# Reshaping a nanobody against a Sphingobacterium transcriptional repressor

The surface covered by this nanobody was built largely from helices, with aromatic and positively charged side chains exposed on them and a loop bearing acidic residues at one edge. It belonged to a transcriptional repressor from Sphingobacterium, of which the sequence here may be a single domain.

Target: MNMEILIASLTSHGHRVTTQRVHIMKHLWQKNIISNIDDLYVELRTKQLVSWATVYSTIKLLCQLGWLQLHGSEAGDKYYSWIKK

Starting nanobody: DVQLVESGGGLVNPGGSLRLSCAASGRTFSRYPYGWFRQAPGKEREFVVAINPSGFTEDAVSLEGRFTISRDNAKNTVYLQINSLRPEDTAVYYCASDSDKPGSGYYISDIFDYWGQGTLVTVSS

The predicted pose of the binder on its target:
């Protein structure tokens, strides 16, 4: 349900919403906690052609728009959680 | 502090090969992606090649596969192997890494926020 609001948020801020980016966001939406970006990429690439760099950039964009929040530090374990879900 | 220090640049003949190194410190090396960029005099910095923590790579199509990235997690070091060197490969080569900063990336370069000082590669003409 809230995926439509998320997509509208990207579009209203002038961001392109490609099929690849929508697929990535849908996969992330199914997770309560996002702790290993590369594991997510491995899962995604079994289902659809995706770039690992686009997974990273999509997470960074969702943080910038206030949908995801980073916890932890570069020295320790880190994870992302949804602010708005 | 995250620090990236490139080495291995120098003068080479056309058709030769060169290996650059990037020593990384100040983070858990194995958890982050790394990339190589280059900047020729008077030009914008351009993407060359990148590698993620799992070893998957992406490279600039225009470089025809002459540039190979690898990583050694035991040595906290990223390498760039440059083969079949041409005079147009003359540039300062930069090592880069991802940060935890938010961003609005459309391009692979938008995920990289930490940069080394660069190492000069000169290919004789």
């Amino acid at each position: 349900m809230n995926m439509e609001i998320l997509i509208a948020s990207l579009t209203s801020h002038g961001h392109r919403v490609t099929t690849q980016r929508v697929h990535i966001m849908k996969h992330l939406w199914q997770k309560n906690i996002i702790s290993n970006i590369d594991d997510l990429y491995v899962e995604l690439r079994t289902k659809q052609l995706v770039s690992w760099a686009t997974v990273y950039s999509t997470i960074k964009l969702l943080c910038q728009l206030g949908w995801l929040q980073l916890h932890g530090s570069e020295a320790g374990d880190k994870y992302y959680s949804w602010i708005k879900k | 502090d995250v620090q990236l220090v490139e080495s291995g640049g120098g003068l080479v003949n056309p058709g030769g090969s060169l290996r650059l190194s990037c020593a990384a410190s100040g983070r858990t090396f194995s958890r982050y992606p790394y990339g190589w960029f280059r900047q020729a005099p008077g030009k914008e910095r351009e993407f060359v090649v990148a590698i993620n923590p799992s070893g998957f790579t992406e490279d600039a199509v225009s470089l025809e596969g002459r540039f190979t990235i690898s990583r050694d997690n035991a040595k906290n070091t990223v390498y760039l192997q440059i083969n079949s060197l041409r005079p147009e490969d003359t540039a300062v080569y930069y090592c880069a890494s991802d940060s935890d900063k938010p961003g609005s990336g459309y391009y692979i370069s938008d995920i990289f926020d930490y940069w080394g000082q660069g190492t000069l590669v000169t290919v004789s003409s």

Residues are numbered sequentially along each chain, not by an antibody scheme, and CDR1, CDR2 and CDR3 are the binder's three binding loops. All structures and effects on binding came from a structure prediction model, and none was measured. Each variant was made from, and compared with, the working design: the best so far, initially the starting nanobody.

## Leucine in place of Ile51

The complex with the binder bearing Leu51 in CDR2 was predicted to be about as tight as with the working design. Both side chains only grazed target Trp52, so rearranging the branches of this hydrophobic residue probably altered little that the target could sense. The swap was not kept.

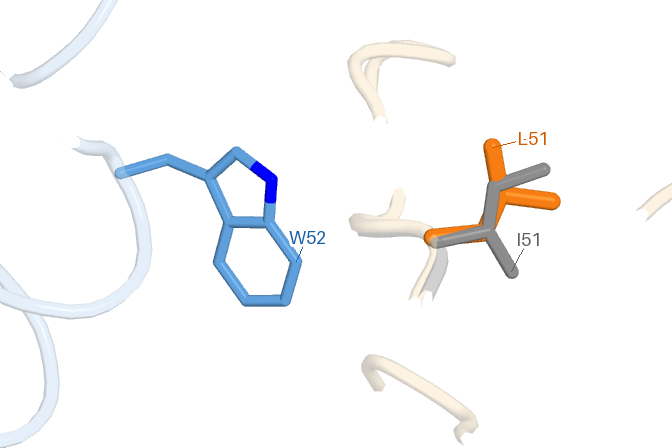
Leucine in place of binder Ile51 beside target Trp52, with the old side chain gray, the new one orange and the target's residues blue. Here and below, any dashes link polar atoms that lie close in one sampled model; the text goes by what most predictions agree on, which may be fewer bonds.

## Lysine in place of Asn52, glycine in place of Ile108

The binder bearing Lys52 in CDR2 and Gly108 in CDR3 was predicted to stick far worse than the working design. Asn52 had rested against target Trp52, and Ile108 against target Ala53. The variant could not be placed reliably, so its contacts offered no explanation. A long lysine might have crowded one site, or glycine left a gap at the other.

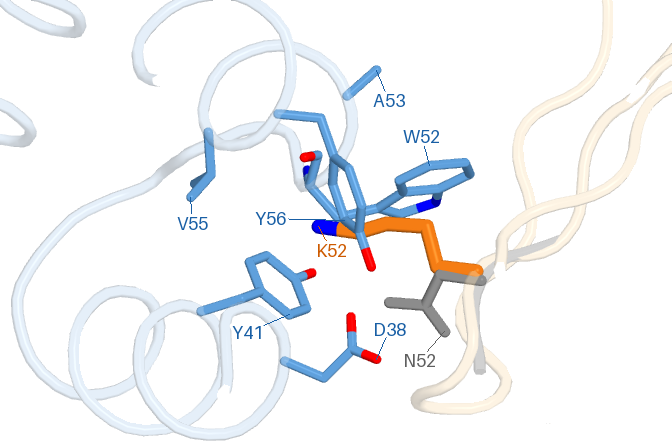
Lysine in place of binder Asn52, laid onto the earlier design's pose, with target Asp38, Tyr41, Trp52, Ala53, Val55 and Tyr56.

## Aspartate in place of Glu58, glutamine in place of Gly105

Carrying Asp58 in CDR2 and Gln105 in CDR3, the binder was greatly impaired in predicted binding, and its position was uncertain. Glu58 had hydrogen-bonded to target Ser51 and the backbone of target Trp52, while the Gly105 backbone had bonded to target Arg21. Aspartate keeps the charge but is one carbon shorter and perhaps could not reach, although the glutamine may also have contributed.

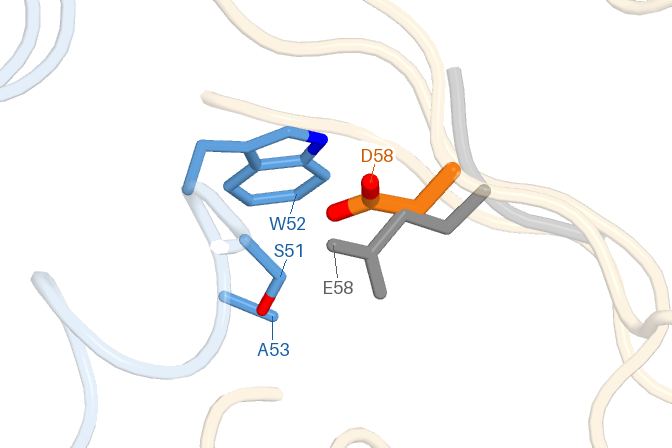
Aspartate in place of binder Glu58, with target Ser51, Trp52 and Ala53.

## Tryptophan in place of Glu58

With Trp58 as the only swap, the complex was expected to be much looser than with the working design, and no dependable pose emerged. This isolated position 58 as sensitive. A bulky indole cannot accept hydrogen bonds as a carboxylate does, which suggested that glutamate's polar contacts mattered beyond its packing against target Trp52.

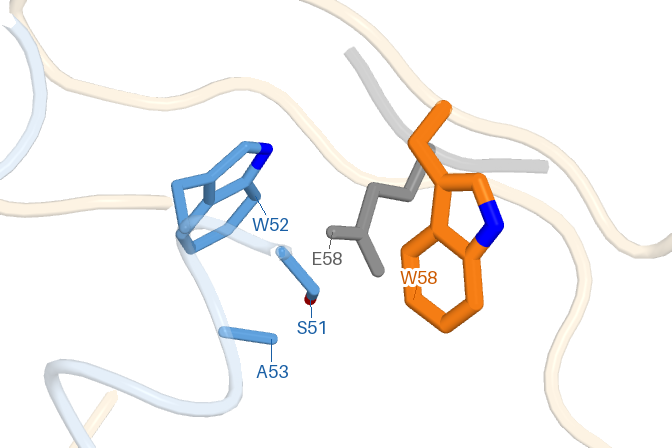
Tryptophan in place of binder Glu58, laid onto the earlier design's pose, with target Ser51, Trp52 and Ala53.

## Glutamate in place of Ser54

The binder bearing Glu54 in CDR2 stuck less well than the working design in the prediction. Serine had only brushed target Asp38. Glutamate lay against that residue but brought its negative charge close to target Asp39, and repulsion plausibly outweighed the added contact.

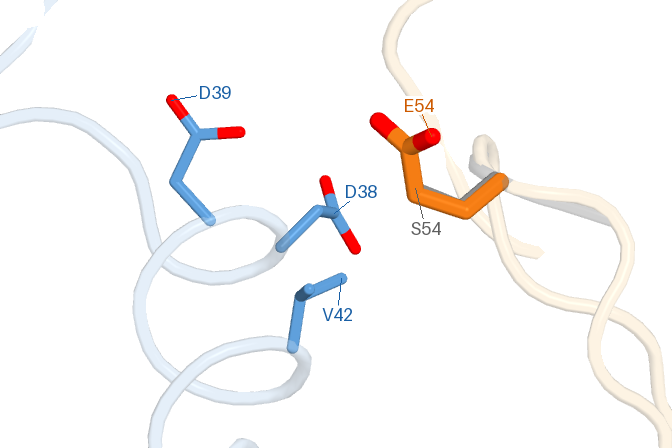
Glutamate in place of binder Ser54, with target Asp38, Asp39 and Val42.

## Glycine in place of Tyr32

Carrying Gly32 in CDR1, the binder was essentially unchanged in predicted binding. The tyrosine had lain against target Glu74 and Lys78, whereas glycine made no lasting contact. New CDR2 contacts, including a hydrogen bond from Ser54 to target Asp38, may have compensated. The ring appeared dispensable, but the working design retained it.

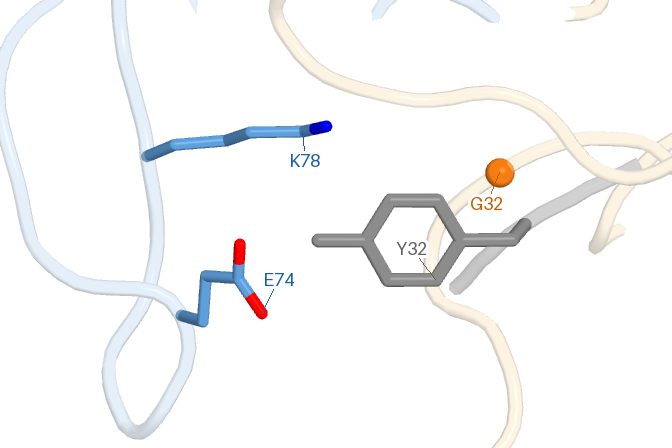
Glycine in place of binder Tyr32, with target Glu74 and Lys78.

## Lysine in place of Arg31, aspartate in place of Asn52

The complex with the binder bearing Lys31 in CDR1 and Asp52 in CDR2 was modelled as looser than with the working design. Lysine preserved the salt bridge to target Asp77 but lost arginine's hydrogen bond to the backbone of target Gly76. Aspartate still touched target Trp52 but set a like charge near target Asp38. Either change could have been responsible.

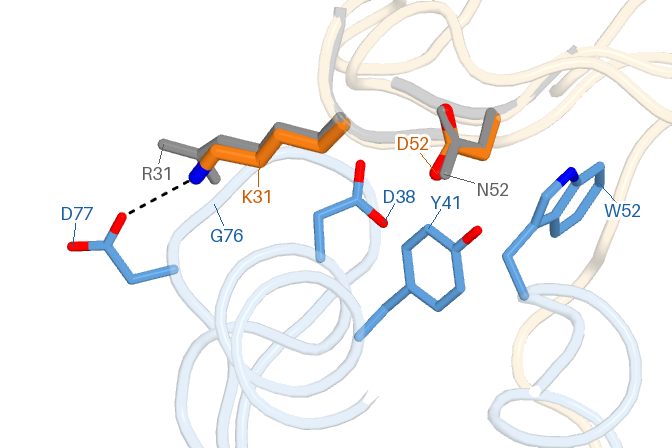
Aspartate in place of binder Asn52 and lysine in place of binder Arg31, with target Asp38, Tyr41, Trp52, Gly76 and Asp77.

## Tyrosine in place of Ser99, glycine in place of Pro102

The binder bearing Tyr99 and Gly102, both in CDR3, was predicted to stick worse than the working design. Tyrosine kept the backbone hydrogen bond to target Lys60 and added contact with target Glu74. Glycine gave up proline's packing against target Cys63 and Gln64, and the neighbouring Gly103 and Ser104 lost backbone bonds to target Lys60 and Gln64, respectively. Proline's rigid ring may have been holding this stretch in shape.

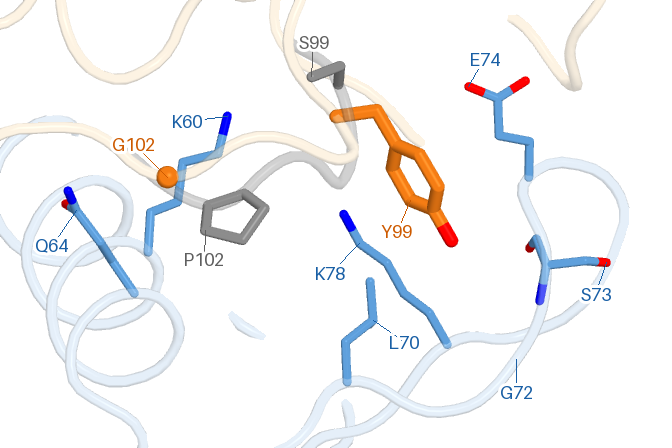
Tyrosine in place of binder Ser99 and glycine in place of binder Pro102, with target Lys60, Gln64, Leu70, Gly72, Ser73, Glu74 and Lys78.

## Glycine in place of Pro102, phenylalanine in place of Ile111

Carrying Gly102 and Phe111 in CDR3, the binder was severely impaired in computed binding and had no convincing pose. Ile111 had nestled among target Trp52, Ala53, Tyr56, Ser57 and Lys60, where a broad ring might not fit. Because the proline was removed too, phenylalanine could not be blamed alone.

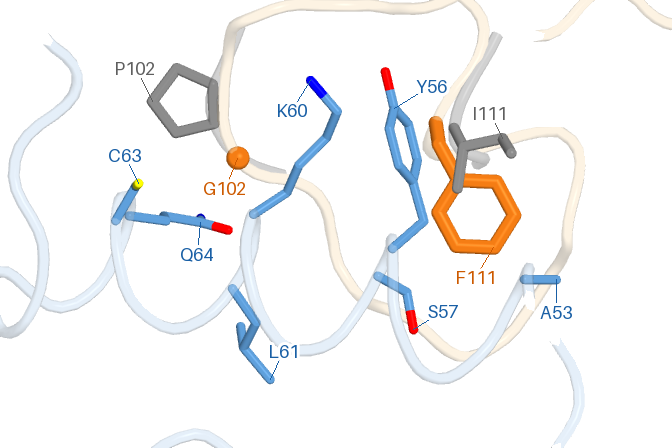
Phenylalanine in place of binder Ile111 and glycine in place of binder Pro102, with target Ala53, Tyr56, Ser57, Lys60, Leu61, Cys63 and Gln64.

## Histidine in place of Thr28, aspartate in place of Tyr106

The complex with the binder bearing His28 in CDR1 and Asp106 in CDR3 was predicted to be tighter than with the working design. Threonine had scarcely reached the target, but histidine packed against target Ala75 and hydrogen-bonded to its backbone. Aspartate kept a hydrogen bond to target His15 and exchanged tyrosine's packing on target His15 and Arg16 for a salt bridge with target Arg21, suiting that basic patch. Either swap could have helped, and both entered the working design.

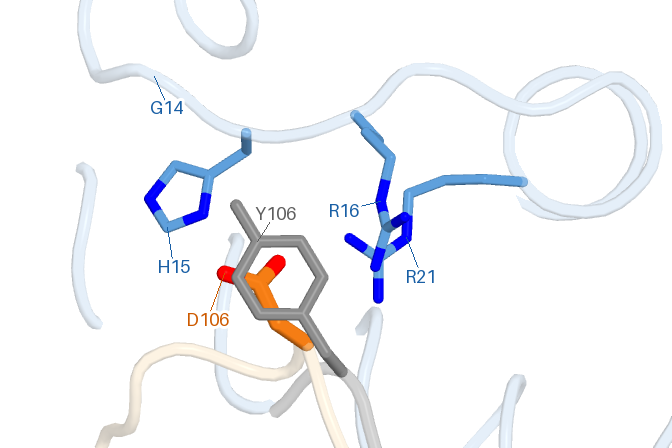
Aspartate in place of binder Tyr106, with target Gly14, His15, Arg16 and Arg21.

## Valine in place of Ser104, threonine in place of Ile111

The binder bearing Val104 and Thr111 in CDR3 was expected to stick less well than the working design. Valine rested on target Gln64, but the backbone hydrogen bond to that residue disappeared. The smaller, more polar threonine made only glancing contact with target Ala53, Tyr56 and Ser57, which isoleucine had covered. Together with the phenylalanine variant, this hinted at a site suited to isoleucine's shape, though neither swap was tested alone.

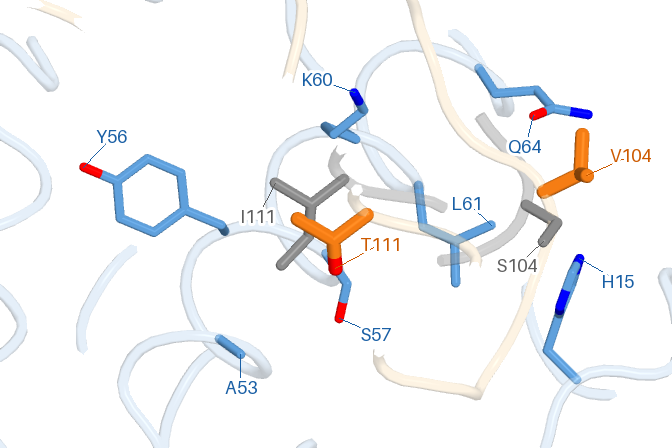
Threonine in place of binder Ile111 and valine in place of binder Ser104, with target His15, Ala53, Tyr56, Ser57, Lys60, Leu61 and Gln64.

## Phenylalanine in place of Asp98, serine in place of Gly103

Carrying Phe98 and Ser103 in CDR3, the binder was improved in predicted binding over the working design. Asp98 had already lost its original salt bridge to target Lys60 and hardly touched target Tyr56. Phenylalanine packed against both, as an aromatic ring can against another ring and a lysine's hydrocarbon stem. Ser103 kept the backbone bond to target Lys60 and traded one with target Gln64 for one with target Leu61. Their separate contributions were unknown, and both were carried forward.

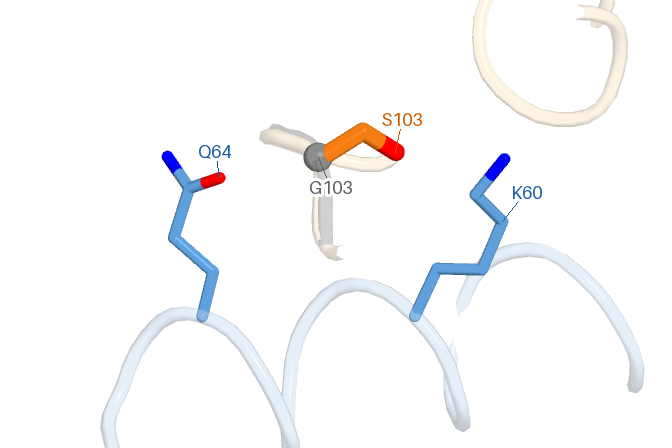
Serine in place of binder Gly103, with target Lys60 and Gln64.

## Glutamine in place of Asn52, leucine in place of Phe56

The complex with the binder bearing Gln52 and Leu56 in CDR2 was computed to be far looser than with the working design. The longer glutamine lost the hydrogen bond that Asn52 now made to target Asp38. Leucine still touched target Tyr41 but lacked phenylalanine's packing on target Arg45 and its backbone bond to target Trp52. Binder Glu58 shifted its contacts too, suggesting that the pair disturbed the loop's fit.

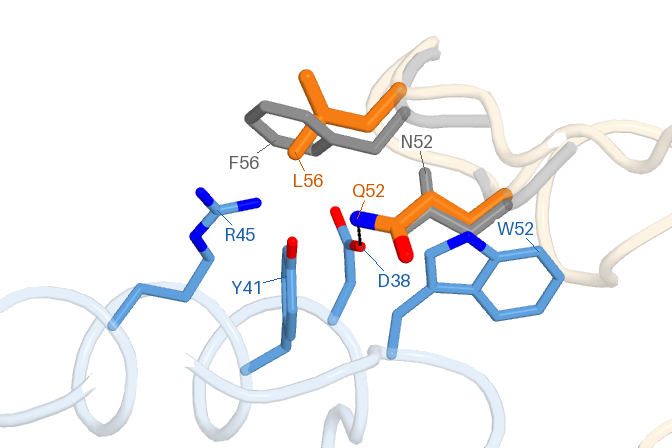
Glutamine in place of binder Asn52 and leucine in place of binder Phe56, with target Asp38, Tyr41, Arg45 and Trp52.

## Alanine in place of Gly105, valine in place of Asp106

The binder bearing Ala105 and Val106 in CDR3 was predicted to stick about as well as the working design, which was retained. Alanine lost glycine's backbone bond to target Arg21, and valine made no persistent contact. Asp106 had itself been only skimming the target by this stage, so its earlier salt bridge was probably not essential.

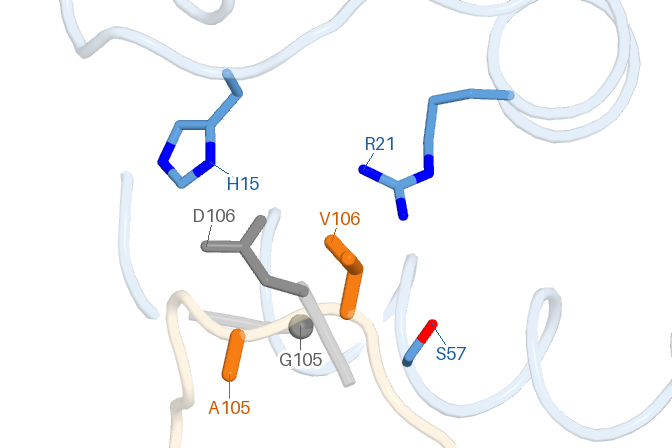
Alanine in place of binder Gly105 and valine in place of binder Asp106, with target His15, Arg21 and Ser57.

## Tyrosine in place of Phe98, tryptophan in place of Gly105

Carrying Tyr98 and Trp105 in CDR3, the binder was impaired in modelled binding. Tyrosine preserved the packing on target Tyr56 and Lys60 and added a hydrogen bond to target Tyr80. Tryptophan kept the backbone bond to target Arg21 and spread across target Leu10, His15, Arg21, Ser57, Thr58 and Leu61. These gains did not explain the outcome, though binder Asp110 lost a backbone bond to target Lys60, perhaps reflecting strain in the loop.

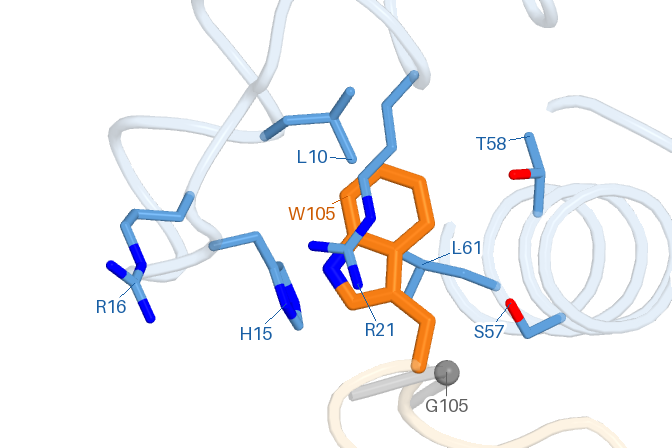
Tryptophan in place of binder Gly105, with target Leu10, His15, Arg16, Arg21, Ser57, Thr58 and Leu61.

## Asparagine in place of Ser54, tyrosine in place of Thr57

The complex with the binder bearing Asn54 and Tyr57 in CDR2 was likely no different in predicted tightness from that with the working design. Asparagine gave up serine's hydrogen bonds to target Asp38, while tyrosine, like threonine, merely brushed target Trp52. Unlike glutamate earlier, asparagine brought no charge to this acidic patch, which may explain why it was tolerated. Neither swap was kept.

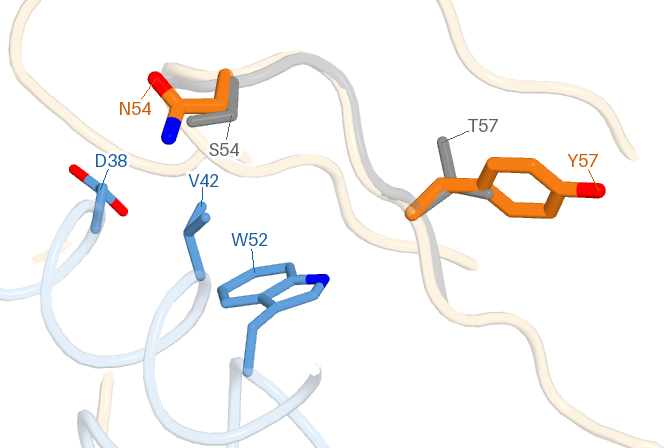
Asparagine in place of binder Ser54 and tyrosine in place of binder Thr57, with target Asp38, Val42 and Trp52.

## Serine in place of Asn52

The binder bearing Ser52 in CDR2 was predicted to stick better than the working design, and replaced it. Serine maintained the hydrogen bond to target Asp38 and the packing on target Trp52 with less bulk. In CDR1, His28 gained hydrogen bonds to target Glu74 as Arg27 lost its salt bridge there. A small, neutral hydrogen-bond donor probably let the binder settle more comfortably, consistent with the setbacks of the lysine, aspartate and glutamine variants.

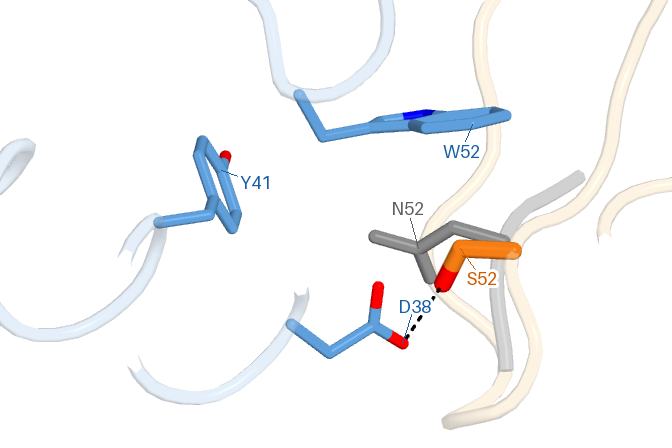
Serine in place of binder Asn52, with target Asp38, Tyr41 and Trp52.

## Isoleucine in place of Glu58, asparagine in place of Gly105

Carrying Ile58 in CDR2 and Asn105 in CDR3, the binder was greatly impaired in expected binding. Isoleucine still lay against target Trp52 but could not hydrogen-bond to target Ser51. Asparagine lost glycine's backbone bonds to target Arg21 and Ser57. The pairing left the cause uncertain, but every variant lacking Glu58 had suffered a large predicted loss.

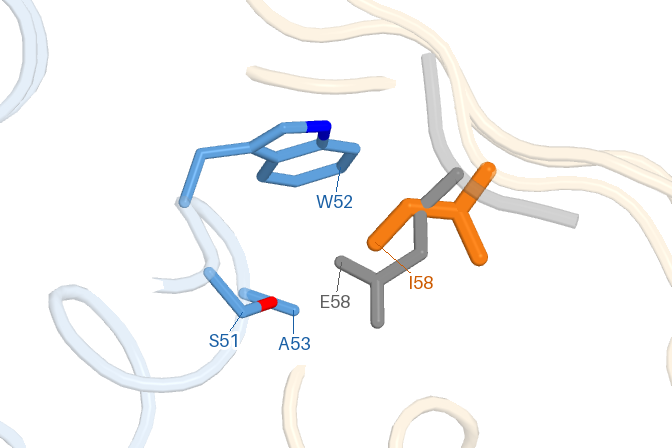
Isoleucine in place of binder Glu58, with target Ser51, Trp52 and Ala53.

## Glutamine in place of Pro33, valine in place of Thr57

The complex with the binder bearing Gln33 in CDR1 and Val57 in CDR2 was predicted to be much looser than with the working design. Glutamine retained proline's packing on target Trp52 and Tyr56, even adding a hydrogen bond to the latter. Valine lost the backbone bond that Thr57 now made to target Trp52. Binder Asp110 and Ile111 also lost backbone bonds to target Lys60, suggesting that the disturbance spread to CDR3.

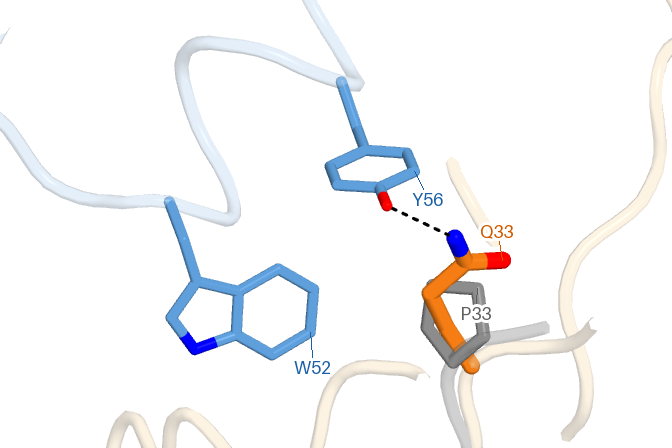
Glutamine in place of binder Pro33, with target Trp52 and Tyr56.

## The final design and the target's preferences

The best design overall carried His28, Ser52, Phe98, Ser103 and Asp106. It was predicted to bind far better than the starting nanobody, with a confidently modelled interface.

Final nanobody: DVQLVESGGGLVNPGGSLRLSCAASGRHFSRYPYGWFRQAPGKEREFVVAISPSGFTEDAVSLEGRFTISRDNAKNTVYLQINSLRPEDTAVYYCASFSDKPSSGDYISDIFDYWGQGTLVTVSS

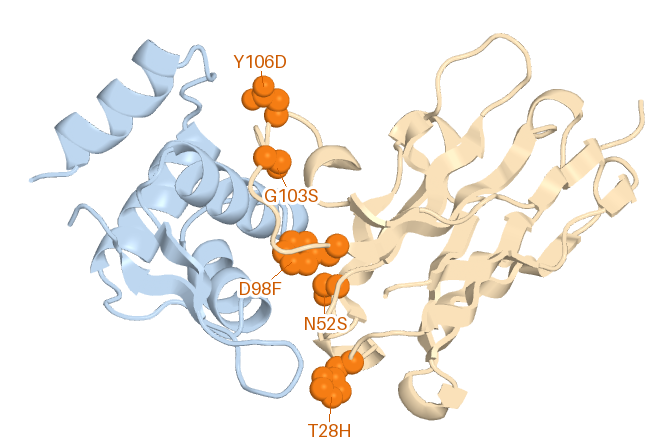
The whole final complex, with the target pale blue, the binder pale orange and the side chains that differ from the start shown as orange spheres.

The predictions favored close packing around target Trp52, Tyr56 and Lys60, supplied by the binder's Pro33, aromatic Phe98 and branched Ile111. In CDR2 they favored a small, neutral hydrogen-bond donor at position 52 facing target Asp38, an aromatic ring at 56 against target Tyr41 and Arg45, and glutamate at 58 reaching target Ser51. In CDR3 they favored proline at 102, followed by small residues whose backbones could bond to the helix bearing target Lys60 and Gln64. At the edges, His28 suited the loop around target Glu74, while binder positions 32, 51 and 106 appeared permissive.

The predictions argued against replacing binder Glu58, placing negative charge near target Asp38 and Asp39, lengthening the binder's side chain at 52, removing its prolines at 33 and 102, or putting anything larger than alanine at 105. Only the preferences at binder positions 52, 54 and 58 had support from single swaps that changed predicted binding, so those inferred from paired swaps remained more tentative.